A tryptophan in one of the target's helices is the most distinctive residue of this site, which also takes in a β-strand and a helix bearing lysine, arginine and histidine. The target is FMN-dependent NADH-azoreductase 1 from Rhodobacterales, possibly just one domain of it, and the binder is a 90-residue minibinder. All structures and binding outcomes here come from computer prediction, not measurement.

Target sequence: MICRPSGHHQLSRISHRLIDEVEAADIIVLGAPMYNYGMPAALKGWIDHIARIGRTFSFDLSRGDFPIEPILQGKKLIVLSSRGEFGFEKGGPREYLNTFDPAIAACAHYFGVSAADIKTVAIEYQEFKDMRHDQSVIAAKKKTRDLAHKLLPYHLAG

Starting binder: MVVFIFIRLPKPNKDGGEESSPDIDIHEFDPDNKDVNELIRPLVRELRKIRLKQLKEKLKEDDDDDDDDVEELLELIEELEEELEEEEEE

Predicted complex (target, then binder):
């Protein structure tokens, strides 16, 4: 029998590389469409690679019913999304269908982000392709620019 | 189909050089998702402004310049300035 790694070595190397990128960052930007009211499979897969004991969280049963603690801290998250429909915001007609934003918020501690440090910008009405989509693009670009000015300080050389 | 950008902000204390890169880009993306790409552009613009400032500071600090090194820096600066002009948006 050849002593080959089971494949855990390959997955471990990929996860460590992804986590190293997260550790090095101060700000993380996720750009993703809303698919079927939630996150795309690729984003979920990335989160699953990031969630690793000893790298992004610790697990200790002596803590009782809450044995998981995050390891990373101090980062900010900007979520940029596109949505075919509209009204997924708080108080909106499709808020009850939005499983995109809450799923990201529930997992954000794996990449060192607290809920207060998540900012979301969305383009909606993509499937309608009308003036509402055009207006949504314009508004979302402005909001993203405003966020960039706040989070990425820039000083002109004098 | 997801886009990731990982940003490392410049350190406040610069001791004669850059202590960190202003951006680290790792992309998994679908080029056909124009709306997500449109949202990324304002962030990329701000990152380019920071990078341009760092390159100009590096040009000033190099007293024993090799002509090839200075020429390479000037070309990078020119490219960034052209990119910023092309992406002028409110």
């Amino acid at each position: 029998m050849i002593c080959r790694p089971s494949g855990h070595h390959q997955l471990s190397r990929i996860s460590h590389r992804l986590i190293d990128e997260v550790e090095a960052a101060d700000i993380i930007v996720l750009g993703a469409p809303m698919y079927n009211y939630g996150m795309p499979a690729a984003l979920k897969g990335w989160i699953d690679h990031i969630a690793r004991i000893g790298r992004t969280f610790s697990f200790d049963l002596s803590r009782g019913d809450f044995p998981i603690e995050p390891i990373l801290q101090g980062k900010k998250l900007i979520v940029l999304s596109s949505r075919g429909e509209f009204g997924f915001e708080k108080g909106g007609p499709r808020e009850y269908l939005n499983t995109f934003d809450p799923a990201i918020a529930a997992c954000a501690h794996y990449f060192g982000v607290s809920a207060a440090d998540i900012k979301t910008v969305a383009i909606e009405y993509q499937e309608f392709k009308d003036m509402r989509h055009d207006q949504s693009v314009i508004a979302a670009k402005k909001k993203t620019r405003d966020l960039a000015h706040k989070l990425l300080p820039y000083h002109l050389a004098g | 189909m997801v886009v990731f950008i990982f940003i490392r902000l410049p350190k406040p204390n610069k001791d004669g050089g850059e202590e960190s890169s202003p951006d680290i880009d790792i992309h998994e993306f679908d080029p056909d998702n124009k709306d997500v790409n449109e949202l990324i552009r304002p962030l990329v613009r701000e990152l380019r402004k920071i990078r341009l400032k760092q390159l100009k500071e590096k040009l000033k600090e190099d007293d024993d310049d090799d002509d090839d090194d200075v020429e390479e820096l000037l070309e990078l600066i020119e490219e960034l300035e052209e990119e910023l002009e092309e992406e002028e948006e409110e």

The binder's first strand pairs with the target's strand, and its helix lies alongside. Each candidate mutates the binder and is compared with the baseline, the best design so far.

## Positions 25 and 54

What does D25V+Q54Y do? It is predicted to be harmless, and the baseline stays. Neither original residue, in the second strand or the helix, holds a lasting contact. V25 only grazes target E21 and Y54 only brushes target L156, probably burying too little surface to matter.

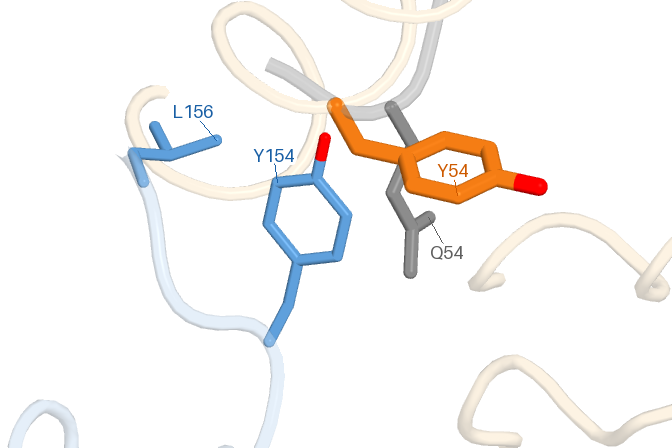
Q54Y near target Y154 and L156, with the old binder overlaid on the new pose, the old side chain gray, the new one orange and target residues blue. In every panel, a dashed line is a polar contact in that particular model; the description keeps to bonds found in a majority of the models.

## Position 89

How does E89Q fare? Predicted binding is about the same, so it is not kept. Neither the acid nor the amide engages the target from the binder's tail. Binder N33 loses its hydrogen bond to target S82 at no evident cost.

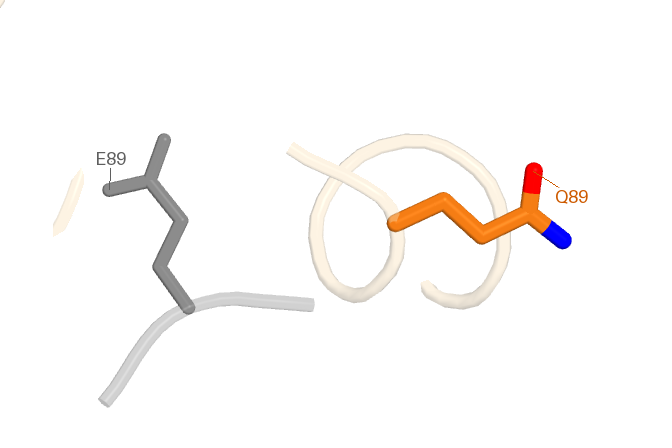
E89Q, with the old binder overlaid on the new pose and no target residue near enough to draw.

## Position 8

What comes of R8Y, in the first strand? It is expected to hurt. Arginine only skims target A24 and D26, whereas tyrosine rests against target A24 and A25. Closer contact is not enough: a flexible, positive side chain may suit this acidic neighborhood better than a ring.

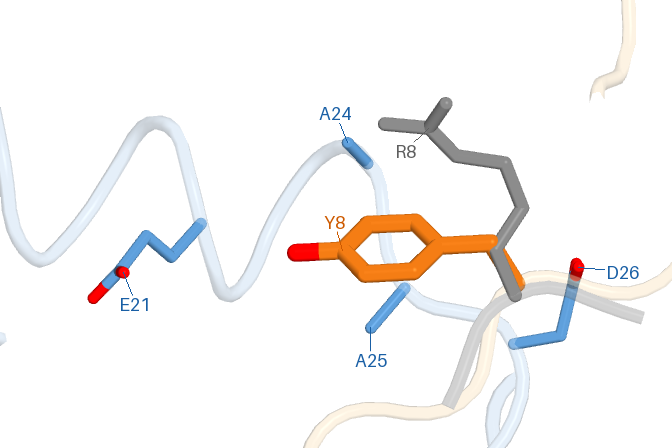
R8Y beside target E21, A24, A25 and D26.

## Positions 6 and 38

How does F6L+E38W compare? It is predicted to bind worse. In the strand, leucine keeps phenylalanine's contacts with target E21, V22, A25 and I28 but no longer reaches target W46. In the helix, tryptophan trades a salt bridge to target K141 for contact with target V137. Either loss could be responsible.

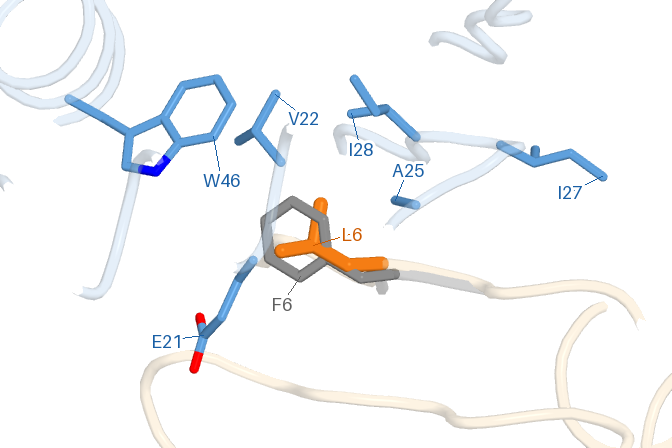
F6L among target E21, V22, A25, I28 and W46.

## Positions 6 and 35

What about F6K+D35S? The pair is computed to be unfavorable. Lysine retains target E21 and A25 but loses V22, I28 and W46, and a charge is a poor chemical match for that hydrophobic patch. In the helix, serine gives up aspartate's contact with target I123 and hydrogen bond to H133, bonding to target Q126 instead. The two effects cannot be separated here.

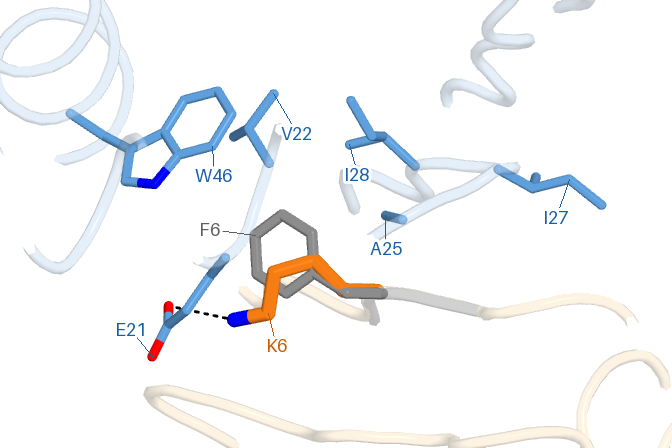
F6K with target E21, V22, A25, I28 and W46.

## Position 9

What happens with L9V, just past the first strand? The mutation is predicted to be harmful. The backbone hydrogen bond to target D26 survives, but the shorter side chain loses target I27. Leucine's extra reach probably helps cover that hydrophobic residue.

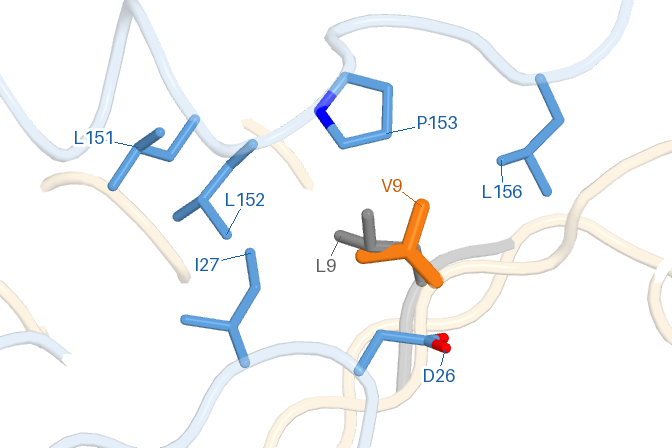
L9V near target D26, I27 and L152.

## Positions 42 and 90

Where does P42E+E90N lead? It is predicted to bind better and becomes the baseline. Proline in the binder's helix touches target R145, while glutamate forms a salt bridge with it and also lies against target K141 and T144. An acid complements this basic surface, and removing proline may steady the helix. Position 90 is out of contact before and after, making P42E the likelier cause, though it is never tested alone.

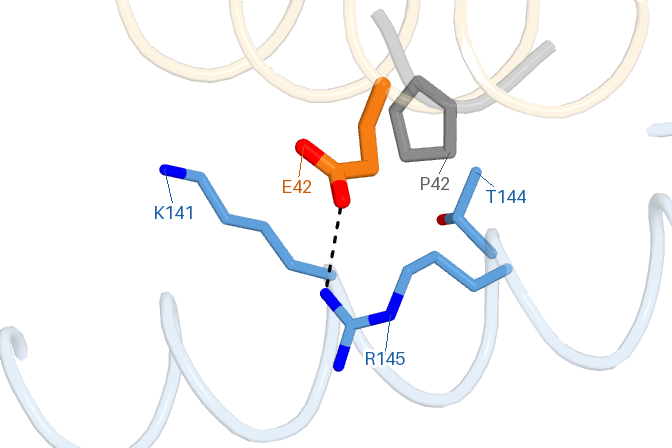
P42E facing target K141, T144 and R145.

## Position 54

What does Q54Y do by itself? It is computed to be neutral and is not carried forward. In this baseline, glutamine donates a hydrogen bond to the backbone of target P153. Tyrosine exchanges that for contact with target Y154, A157 and G158, apparently an even trade.

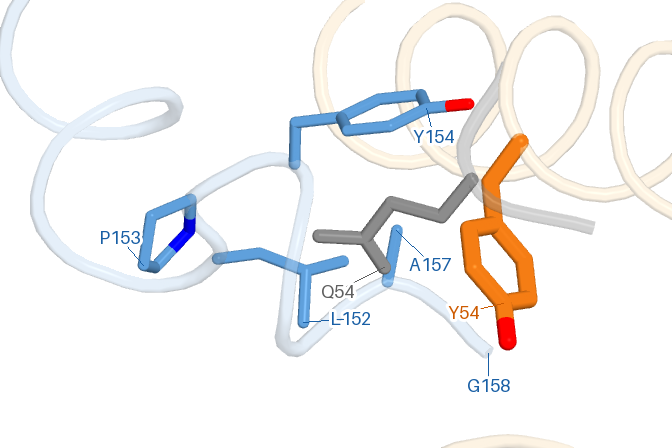
Q54Y beside target P153, Y154, A157 and G158.

## Position 23

Does D23T matter? It is expected neither to help nor to hurt, leaving the baseline in place. This second-strand position makes no lasting target contact with either side chain, although binder N33 picks up a hydrogen bond to target Q126.

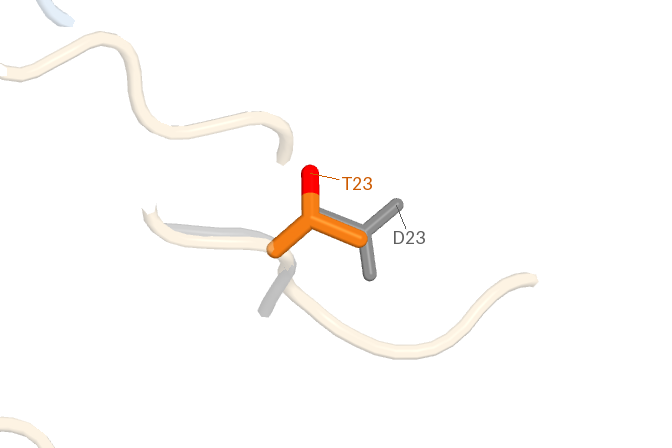
D23T, with no target residue close enough to show.

## Position 5

What is the effect of I5T, in the first strand? It is computed to be favorable and joins P42E+E90N in the baseline. Both residues pair with target V29 through the backbone and touch its side chain, and both have the β-branched shape that suits strands. These contacts do not explain the gain. A subtle shift may contribute, since binder N33 now bonds to target Q126 and binder L43 reaches target I78.

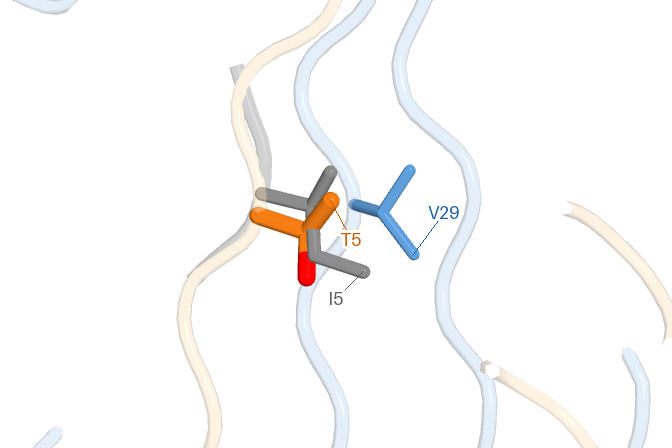
I5T next to target V29.

## Positions 46 and 47

How does the helix take E46T+L47M? Predicted binding is worse. Threonine still touches target R145 and A148 but loses glutamate's contact and hydrogen bond with target H149. Methionine meets target A148 and L152 just as leucine does. The lost bond is a plausible cause, but neither mutation is isolated.

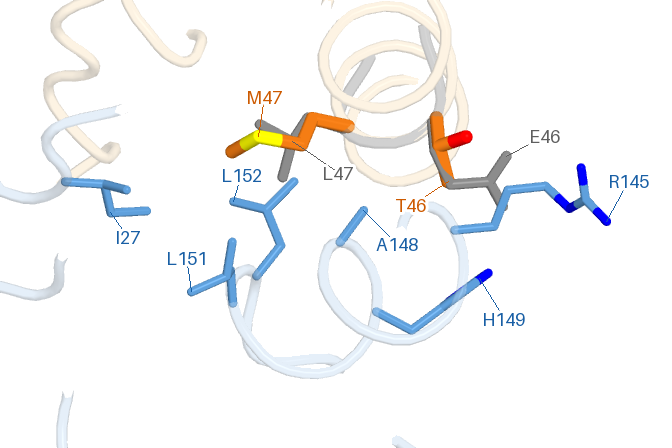
E46T+L47M opposite target R145, A148, H149 and L152.

## Positions 26 and 54

What follows from I26L+Q54Y? The combination is expected to hurt. Tyrosine again swaps the bond to target P153 for contact with the target's tail, a neutral change on the previous baseline. That casts suspicion on I26L, which makes no target contact but may unsettle the second strand. Next to it, binder H27 loses its hydrogen bond to target E21.

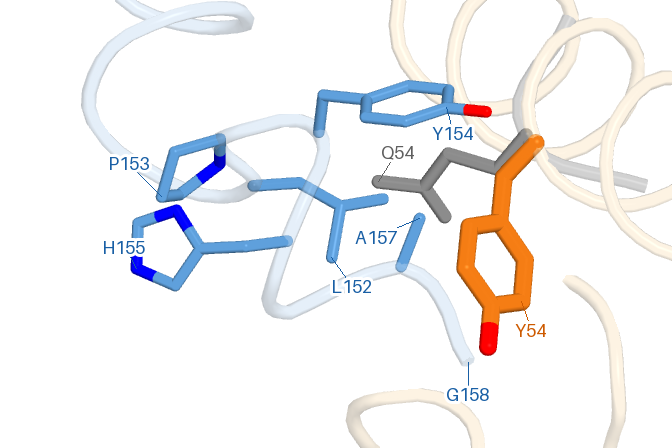
Q54Y near target P153, Y154, A157 and G158.

## Positions 23 and 33

How does D23T+N33D turn out? It is predicted to be harmful. Position 23 remains out of contact, and D23T alone is neutral on the previous baseline, which points toward N33D. Aspartate in this loop keeps asparagine's hydrogen bonds to target S82 and Q126, so those bonds offer no explanation. Placing a charge there may carry a cost.

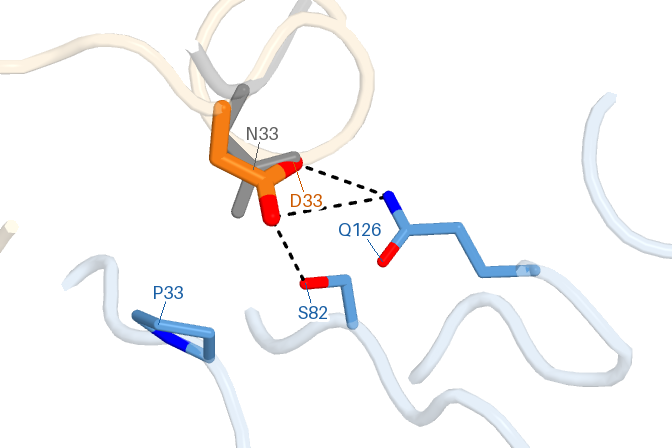
N33D with target P33, S82 and Q126.

## Histidine at position 8

What does R8H bring? It is computed to be unfavorable. Arginine rests on target A24 in this baseline, and histidine adds a hydrogen bond to that residue's backbone and contact with target A25. As with tyrosine, a ring replaces a dependable positive charge, which may matter near target D26.

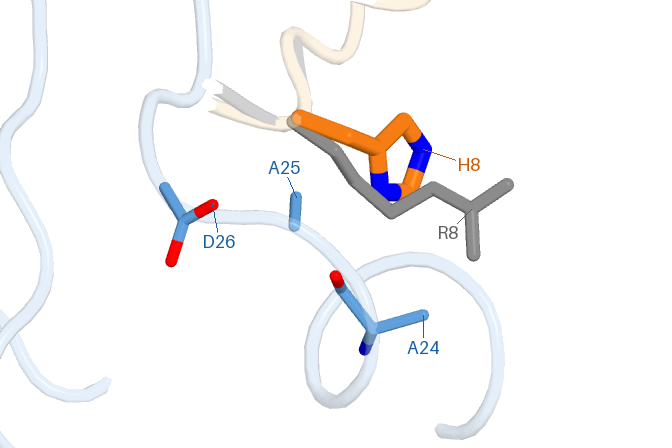
R8H beside target A24, A25 and D26.

## Position 28

What is the result of E28I, in a binder loop? The candidate is predicted to bind worse. Neither side chain engages the target, so direct contacts give no reason. Binder L43 loses target I78, but that recurs with many unrelated mutations and says little about this one.

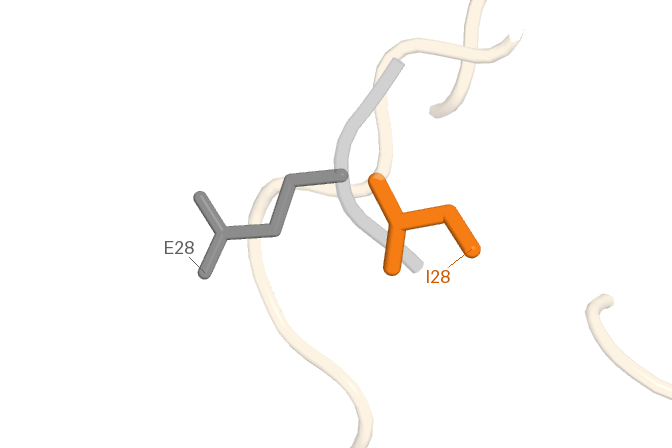
E28I, with no target residue within drawing distance.

## Position 2

How does V2F play out? It is expected to hurt. Valine sits against target A32, P40, A42 and L43, while phenylalanine gives up P40 and reaches target W46. Binder F4 also moves off target L30 and meets target L18, suggesting that the bulkier ring displaces the neighboring strand.

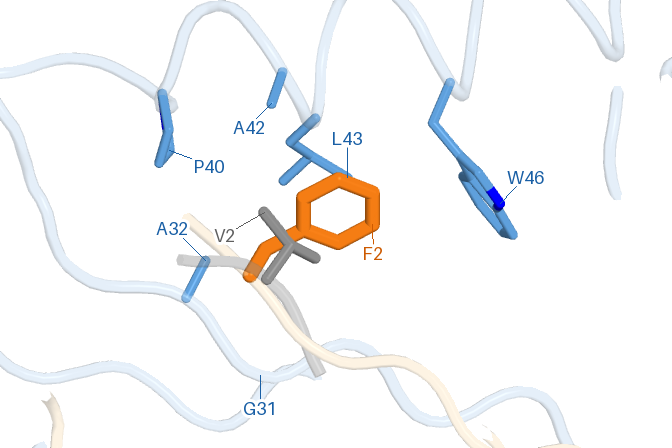
V2F among target A32, P40, A42, L43 and W46.

## Position 35

What does D35G change? The mutation is predicted to be harmless, with no gain to carry forward. Glycine loses the hydrogen bonds to target Q126 and H133 and hardly meets target I123. Those bonds seem dispensable, which makes F6K the likelier culprit in F6K+D35S.

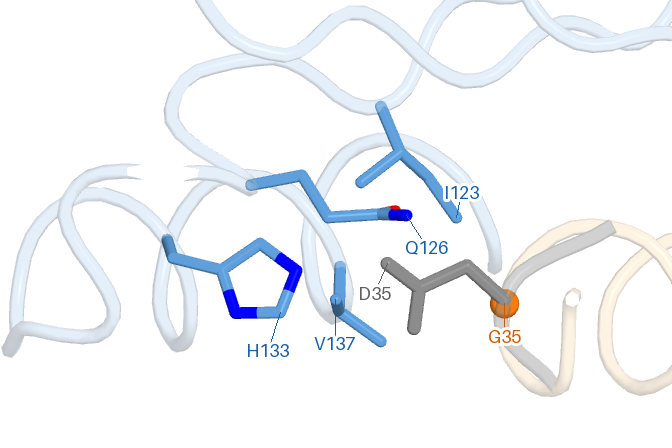
D35G near target I123, Q126 and H133.

## Positions 4 and 61

How does F4K+E61Y do? It is computed to be unfavorable. Lysine still touches target W46 but loses target L30 and brings a charge to a hydrophobic surface. Position 61, far along the helix, merely loses a glancing contact with target A157. F4K is the more plausible cause, though it is not isolated.

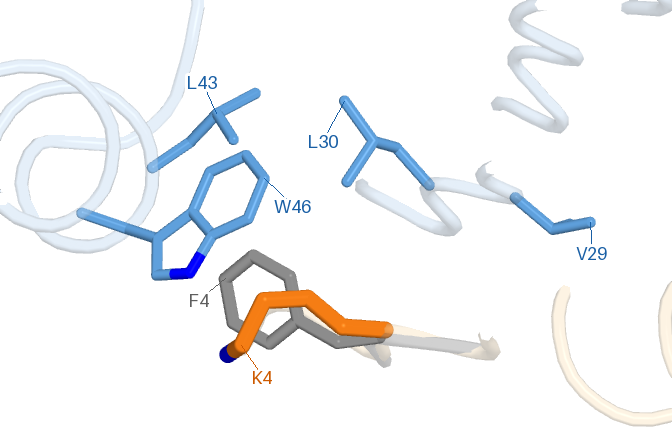
F4K with target V29, L30, L43 and W46.

## The resulting design

The best design carries I5T+P42E+E90N. It is predicted to bind far better than the start, with a confidently modelled interface.

Final binder: MVVFTFIRLPKPNKDGGEESSPDIDIHEFDPDNKDVNELIRELVRELRKIRLKQLKEKLKEDDDDDDDDVEELLELIEELEEELEEEEEN

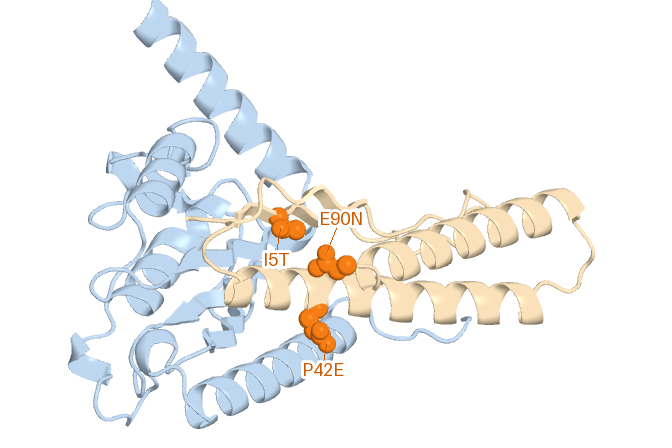
The whole final complex, with the target pale blue, the binder pale orange and side chains that differ from the start as orange spheres.

The predictions favor a binder strand paired with target D26 through G31. It presents phenylalanines at positions 4 and 6 to the hydrophobic patch around target W46, with compact valine at 2, threonine at 5, arginine at 8 and a leucine at 9 long enough to reach target I27.

On the binder's helix, they favor glutamates at 38, 42 and 46, facing target K141, R145 and H149, although each is varied only alongside another mutation. Binder L39, L43, L47 and I50 supply hydrophobic contact along the same face, and neutral asparagine appears preferable at loop position 33. Binder positions 23, 35, 54 and 89 tolerate the single changes tried.

The predictions argue against rings at binder positions 2 and 8, shortening L9, and probably against lysine or smaller side chains in place of F4 and F6. They also favor leaving binder E28, and perhaps I26, alone, even though neither touches the target.